# Fitting a minibinder to a helical face of a DUF7580 protein

How do you cover a patch of leucines, methionines and isoleucines when glutamates and an aspartate lie among and around them? A binder must shield the oily side chains without stranding the charged ones. That is the problem posed by this site on a DUF7580 domain-containing protein from Hypocreomycetidae.

Target sequence: MGLEADHKPTRPDLEDRADRLNLLALAVMLLEINVGKPMESLRTQQDMGPDGNYNVGTDLSTANRSFETQVRNGKLTWAFAEAIKYCLQCYVDPTASLGNSDFARTVEEKVLQPLEQEMQILLYGS

Starting binder, 66 residues: SKKEQIEREIDFMSRFMPEEDIKEIREYLEKGEYDKLFEFIKKKFGRFSRLKYIVLVLRSIINISN

Folding the sequences together gives this model.
């Protein structure tokens, strides 16, 4: 007589959240490149949940505030600003999924291509 | 196919990284664990070289997803 253990969740809604979370992580990494400090060092109590604890919205709050500061201070190139802005917008967009060809094309146009163009100077010189 | 696209992306990346890193990246791409892939890049590469690998990896993710 055997018992079957619970399986790991593999529901499609978890996959859709994963894409939004991955784009938020990308925005954070791009911000960290420009700020030169890890995300954790930028957090404030304002970013925490109502109970004062870290939650899933904490990183979005920190990233939004950091992004606004960097834009206000003229610290971002156009490419970084467009890429970060779009990634942060995707987090709150329930239709964001890389398996959707229209969404993937928009990510390519607003995030990938601008960053590739900027990086081309670094890789090949000018 | 997805597997064929992953192998093309891995073949390209292998020109820039040692085999043990490529094995880890392949596993993350096959499983769709892109959060782990980004964390790997963050740990592996310094602040300024990270952009190159973020761009390479993002291109690969888009190619694999479509």
């Amino acid at each position: 007589m055997g018992l079957e253990a619970d399986h790991k969740p593999t529901r499609p809604d978890l996959e859709d959240r994963a894409d939004r979370l991955n784009l938020l992580a990308l925005a954070v990494m791009l911000l960290e490149i420009n700020v030169g400090k890890p995300m954790e060092s930028l957090r404030t109590q304002q970013d925490m949940g109502p109970d004062g604890n870290y939650n899933v919205g904490t990183d979005l709050s920190t990233a939004n505030r950091s992004f606004e500061t960097q834009v206000r201070n003229g610290k971002l190139t156009w490419a970084f600003a467009e890429a970060i802005k779009y990634c942060l917008q995707c987090y709150v967009d329930p239709t964001a999924s890389l398996g959707n060809s229209d969404f993937a094309r928009t990510v390519e146009e607003k995030v990938l291509q601008p960053l590739e163009q900027e990086m081309q100077i670094l890789l090949y010189g000018s | 196919s997805k597997k064929e696209q992953i192998e093309r992306e891995i073949d390209f990346m292998s020109r820039f990284m040692p085999e043990e890193d490529i094995k880890e990246i392949r596993e993350y791409l096959e499983k769709g664990e892109y959060d782990k892939l980004f964390e790997f890049i963050k740990k592996k590469f310094g602040r300024f070289s990270r952009l190159k690998y973020i761009v390479l990896v993002l291109r690969s993710i888009i190619n694999i997803s479509n």

The binder meets the target mainly through its third and fourth helices. Each variant is built on and compared with the best design so far, the template. Nothing here is measured: every structure and outcome comes from a prediction model.

## Side chains of helices 3 and 4

Is K52L beneficial, detrimental or neutral?

Prediction: Strongly detrimental. The binder's Lys52 rests against the target's Met119 and Leu123, and with leucine there is no reliable docking. Lysine may suit this spot because its long carbon chain covers oily neighbours while its charged tip stays in water.

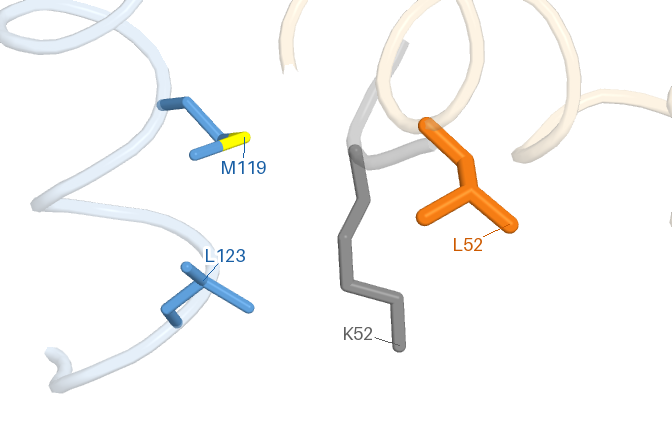
K52L laid onto the template's pose near Met119 and Leu123, with the old side chain gray, the new one orange and target residues blue. Only one of the repeated predictions is pictured each time, with dashes for its possible hydrogen bonds; the discussion ignores those that don't recur across predictions.

How does binding fare with K42G and L58I?

Prediction: It is badly impaired, and the pose becomes uncertain. In the template, Lys42 forms a salt bridge with the target's Glu32, and Leu58 touches target Leu26 and Leu112. Glycine removes the charge and isoleucine reshapes the packing, so either could be responsible.

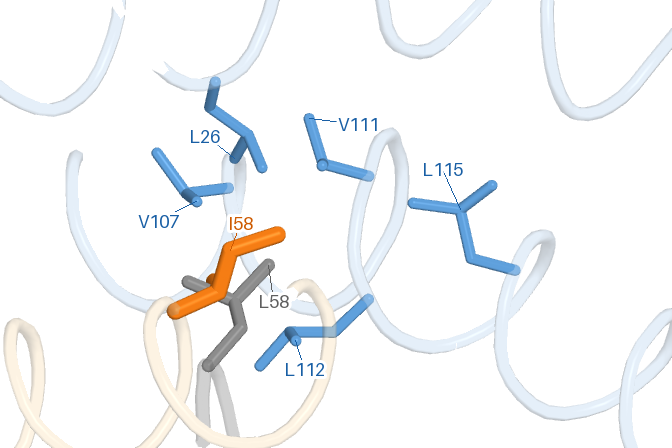
L58I with target Leu26, Val107, Val111, Leu112 and Leu115.

Would R47K with I62K be preferred over the template?

Prediction: No, the template binds far better. Its Arg47 hydrogen-bonds to the target backbone at Ile33 and Asn34, while its Ile62 meets target Glu108 and Leu112. The variant finds no convincing position. A charge beside Leu112 may be costly, but neither mutation is tested alone.

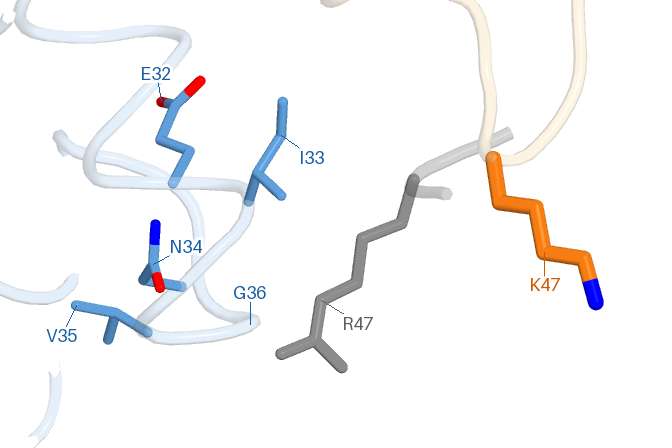
R47K laid onto the template's pose, with target residues Glu32 through Gly36.

What should we expect from K52L plus S65L?

Prediction: Probably much weaker binding. Ser65 normally touches the target's Leu98, but this variant has no dependable pose. K52L does comparable harm by itself, so we learn little about leucine at 65.

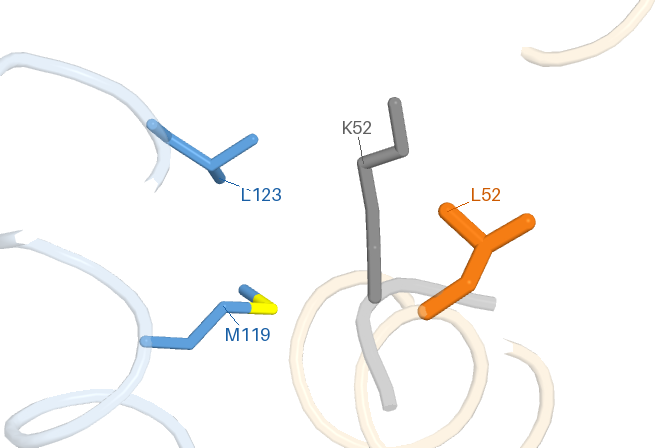
K52L laid onto the template's pose beside target Met119 and Leu123.

What happens if we go with F38W and I41V?

Prediction: Binding gets much weaker. The binder's Phe38 and Ile41 both lean on target Met29, and Phe38 also reaches Asn22. Enlarging one while trimming the other may spoil their shared fit, and no clear complex emerges.

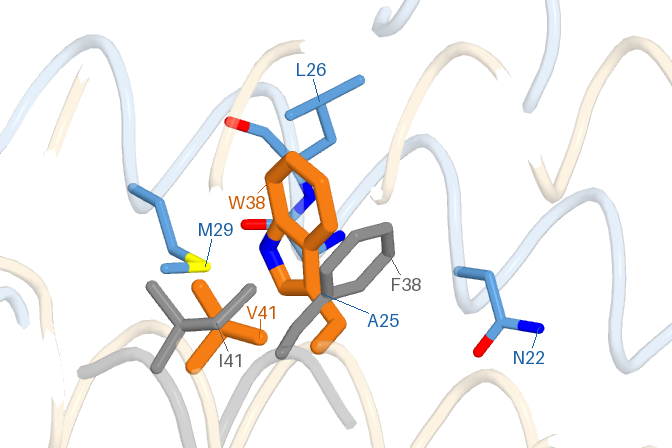
F38W and I41V laid onto the template's pose, with target Asn22, Ala25, Leu26 and Met29.

Does binding go down after D35E and V55M?

Prediction: Yes, sharply. Binder Glu35 keeps the backbone hydrogen bond to target Asn22. Met55 retains valine's contacts with target Leu115, Glu116 and Met119 and adds Leu112. Elsewhere, binder Leu51 gains Ile33 while Ile41 loses Met29. Perhaps methionine's length nudges the helices out of place, though D35E could also contribute.

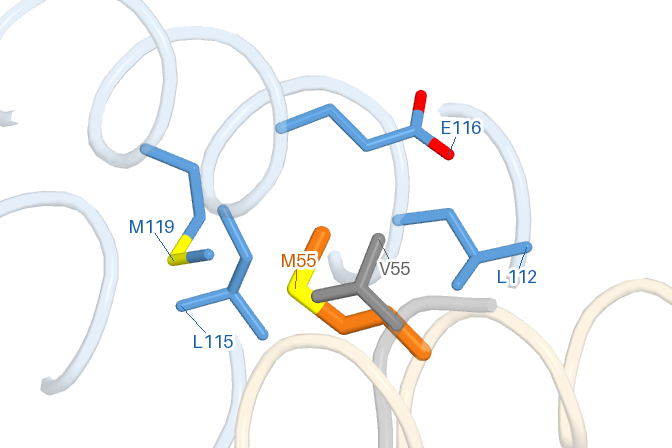
V55M among target Leu112, Leu115, Glu116 and Met119.

## The margins and the hydrophobic centre

Which label fits E30K with F48G: beneficial, detrimental or neutral?

Prediction: Neutral. Neither binder position holds a steady contact with the target before or after, which probably explains why such drastic substitutions are tolerated. The template stays.

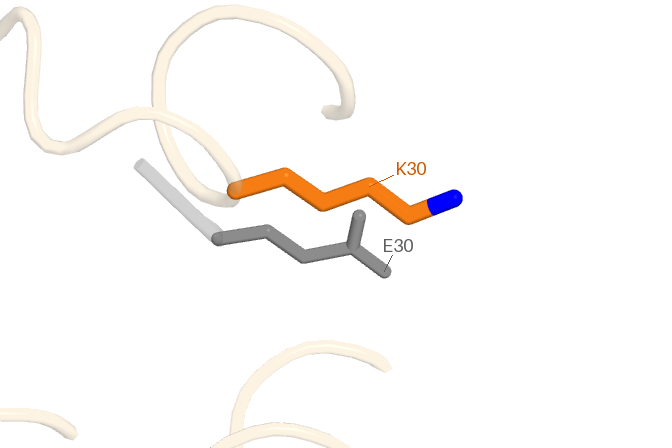
E30K, with no target residue near enough to draw.

How would you characterise binding with L51I and V55I?

Prediction: Severely impaired, with no trustworthy pose. The binder's Leu51 sits against target Phe80, and Val55 against Leu115, Glu116 and Met119. Isoleucine moves the branch point at 51 and adds a carbon at 55. Both stay hydrophobic, suggesting that shape matters closely at one or both positions.

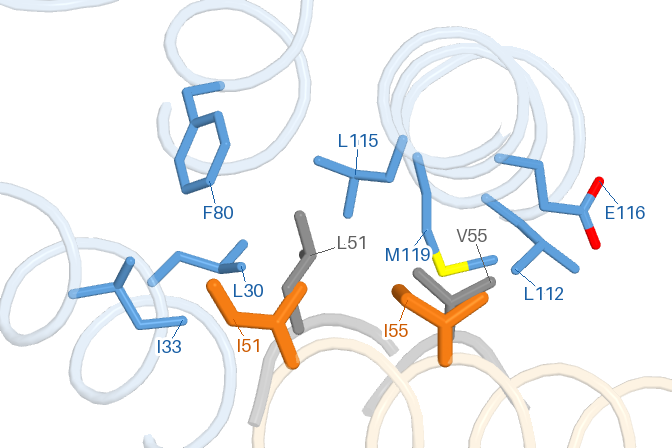
V55I and L51I laid onto the template's pose, with target residues including Phe80, Leu115 and Met119.

## The acidic rim and the outer surface

Is a variant with K42R and S65K preferable to the template?

Prediction: Yes, it binds better and becomes the template. Where Lys42 paired only with target Glu32, Arg42 bridges Glu32 and Glu40 and lies against Met29. Lys65 keeps serine's contact with Leu98 and adds a salt bridge to target Asp19.

Binder Arg50 also picks up Glu32 and Ile54 reaches Leu26, while Tyr34 leaves Asn22. Long, positive side chains plausibly suit this acidic rim, but the two mutations cannot be credited separately.

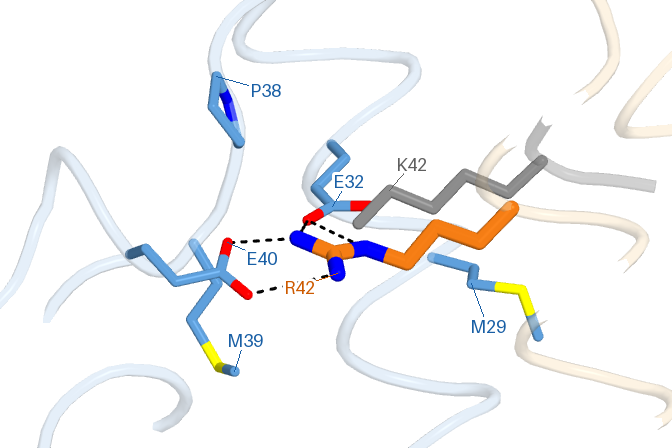
K42R with target Met29, Glu32, Pro38, Met39 and Glu40.

What would you expect K2Y and R50W to do?

Prediction: Probably weaken binding greatly. Binder Lys2 has no steady target contact, whereas Arg50 pairs with Glu32 and touches Ile33. The variant cannot be placed with confidence. A bulky ring at 50 is the likelier culprit, although that change is not isolated.

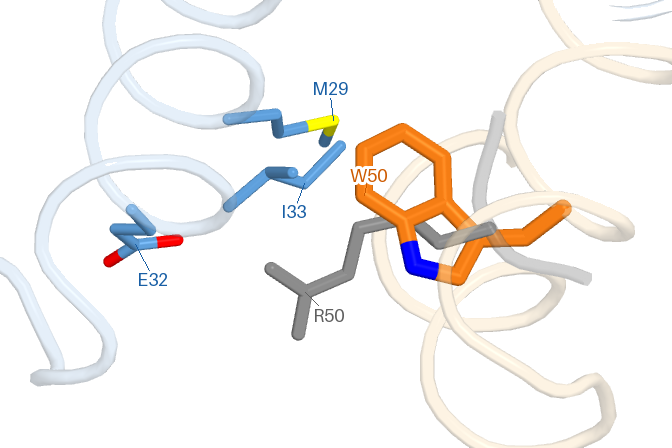
R50W beside target Met29, Glu32 and Ile33.

What if we make K3E and S60A?

Prediction: Binding improves, and both mutations join the template. Neither position touches the target consistently, and the binder's Arg50 even loses its bridge to Glu32, so contacts do not explain the gain. Alanine generally favours helices, as does glutamate near a helix's start, so a steadier binder is one possibility.

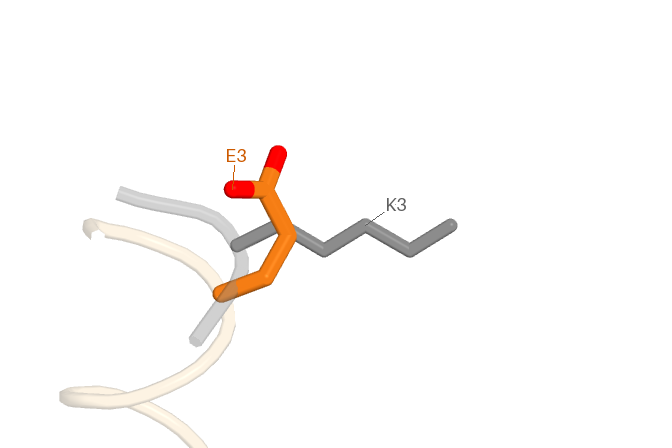
K3E, with no target residue within drawing range.

## Around target Met29, Ile33 and Leu122

Does R47V lower binding?

Prediction: No, it stays about level, and the template keeps Arg47. Arginine here just touches target Ile33, and valine does too. Meanwhile, binder Arg50 regains Glu32 and contacts Met29, including a backbone hydrogen bond, which may compensate for the smaller side chain.

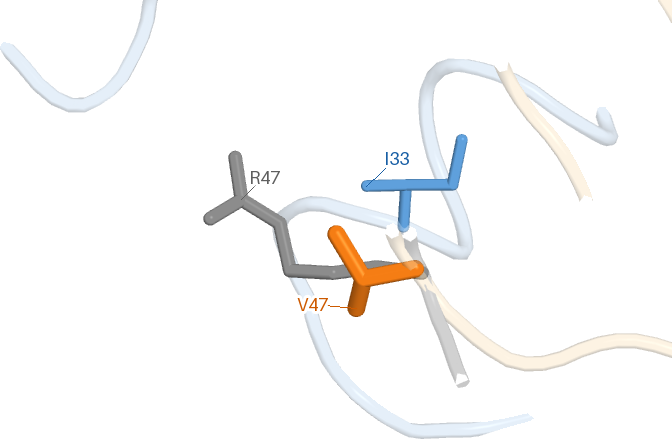
R47V next to target Ile33.

Is F38L helpful, harmful or neutral?

Prediction: Helpful, and it is carried forward. Leucine keeps phenylalanine's contact with target Asn22 but gives up Met29. Binder Leu58 gains a contact with Leu26, while Ile62 loses one with Val107. The smaller hydrophobe may let the helices settle more comfortably.

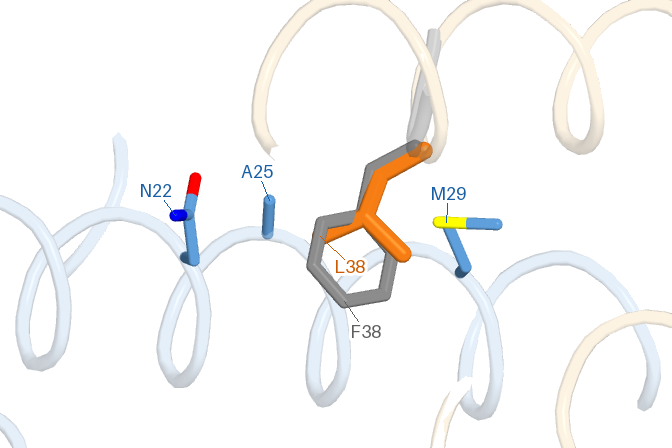
F38L with target Asn22, Ala25 and Met29.

How does I54M affect binding?

Prediction: It is impaired, so Ile54 stays. Methionine keeps isoleucine's contacts with target Leu26 and Met29 and adds Leu30. Binder Leu38 also gains Leu26, Arg50 gains Met29, and Arg59 bridges to Glu108. These additions do not account for the decline, though immobilising a flexible methionine may carry a cost.

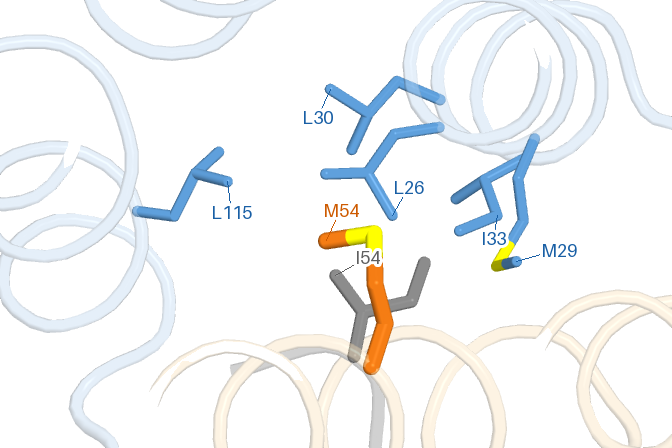
I54M among target Leu26, Met29, Leu30, Ile33 and Leu115.

Would F48N engage the target better than the template?

Prediction: No, they are about equal, and Phe48 stays. In this template it touches target Leu122. Asparagine drops that contact, while binder Arg50 picks up Met29 and Glu32. As with the earlier glycine, the ring appears dispensable.

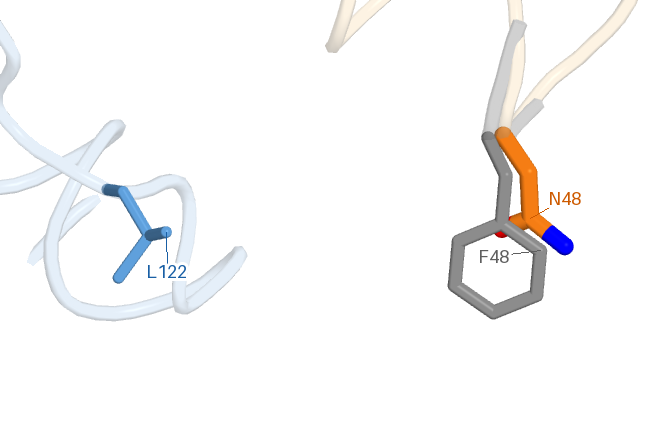
F48N near target Leu122.

## The binder's tail and the helix 3 face

What is the likely effect of R59A with N66A?

Prediction: Probably much weaker binding, and in a different pose. The binder's Arg59 lies against target Leu112, and Asn66 hydrogen-bonds to the backbone of Leu98. Afterwards, Ala59 sits by Phe80 and Ala66 only grazes Leu122. One or both original side chains may help hold the binder's orientation.

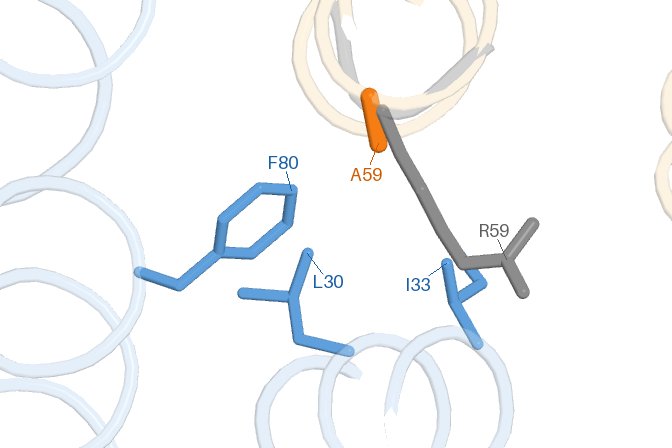
R59A, with the old binder laid onto the new pose, near target Leu30, Ile33 and Phe80.

What happens with L38N and R47V together?

Prediction: Binding falls steeply, and docking becomes unreliable. In the template, Leu38 touches target Asn22, and Arg47 contacts Ile33 and hydrogen-bonds to its backbone. R47V was tolerated on an earlier template, so suspicion falls on the polar asparagine at 38, without proof.

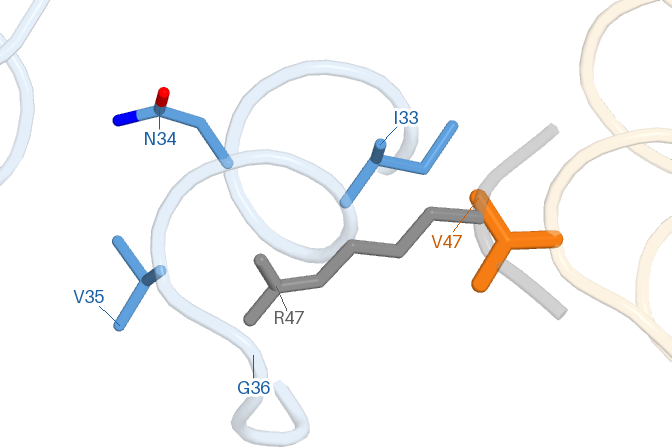
R47V with target Ile33, Asn34, Val35 and Gly36.

Does I41W reduce binding?

Prediction: Yes, drastically. The binder's Ile41 nestles against target Met29, and tryptophan leaves no credible pose. Its large double ring probably does not fit there.

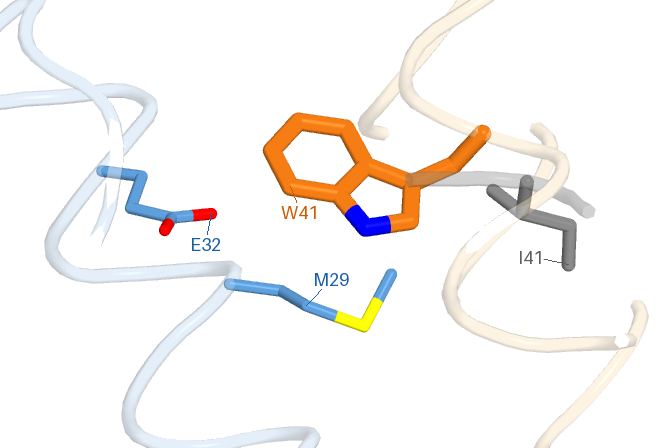
I41W beside target Met29 and Glu32.

## The assembled interface

The best design carries K3E, F38L, K42R, S60A and S65K. It has a confidently modelled interface and is predicted to bind far better than the starting binder.

Final sequence: SKEEQIEREIDFMSRFMPEEDIKEIREYLEKGEYDKLLEFIRKKFGRFSRLKYIVLVLRAIINIKN

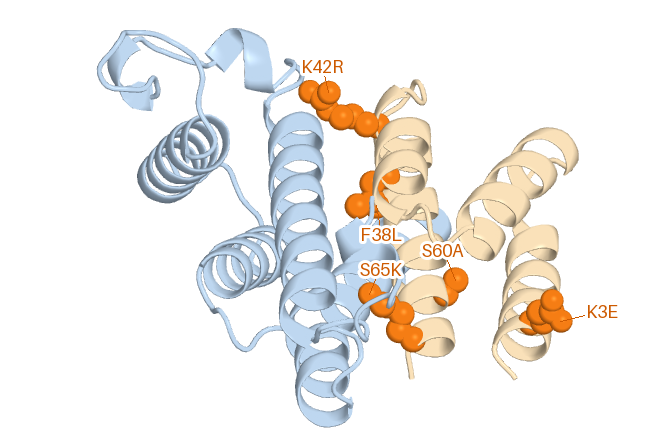
The final complex, with the target pale blue, the binder pale orange and side chains that differ from the start as orange spheres.

## What this target wants

The predictions favor compact hydrophobes in the centre. Binder Ile41 and Ile54 cover target Met29, Leu51 meets Ile33, Phe80 and Met119, Val55 faces Leu115, and Leu58 spans Leu26 and Leu112. At 38, leucine is preferred to phenylalanine.

Around that centre, they favor long, positive side chains: Arg42 toward target Glu32 and Glu40, Lys65 toward Asp19, and Lys52 across Met119. Arg59 and Asn66 are worth keeping as a pair, and Glu3 with Ala60 appears to help indirectly. Position 48 is permissive, and 47 can accept valine in at least one setting.

The predictions argue against tryptophan at 41, methionine at 54 and leucine at 52. Paired mutations also urge caution over bulk at 50 or 55 and polarity at 38. On this surface, a close fit seems to matter more than extra contacts.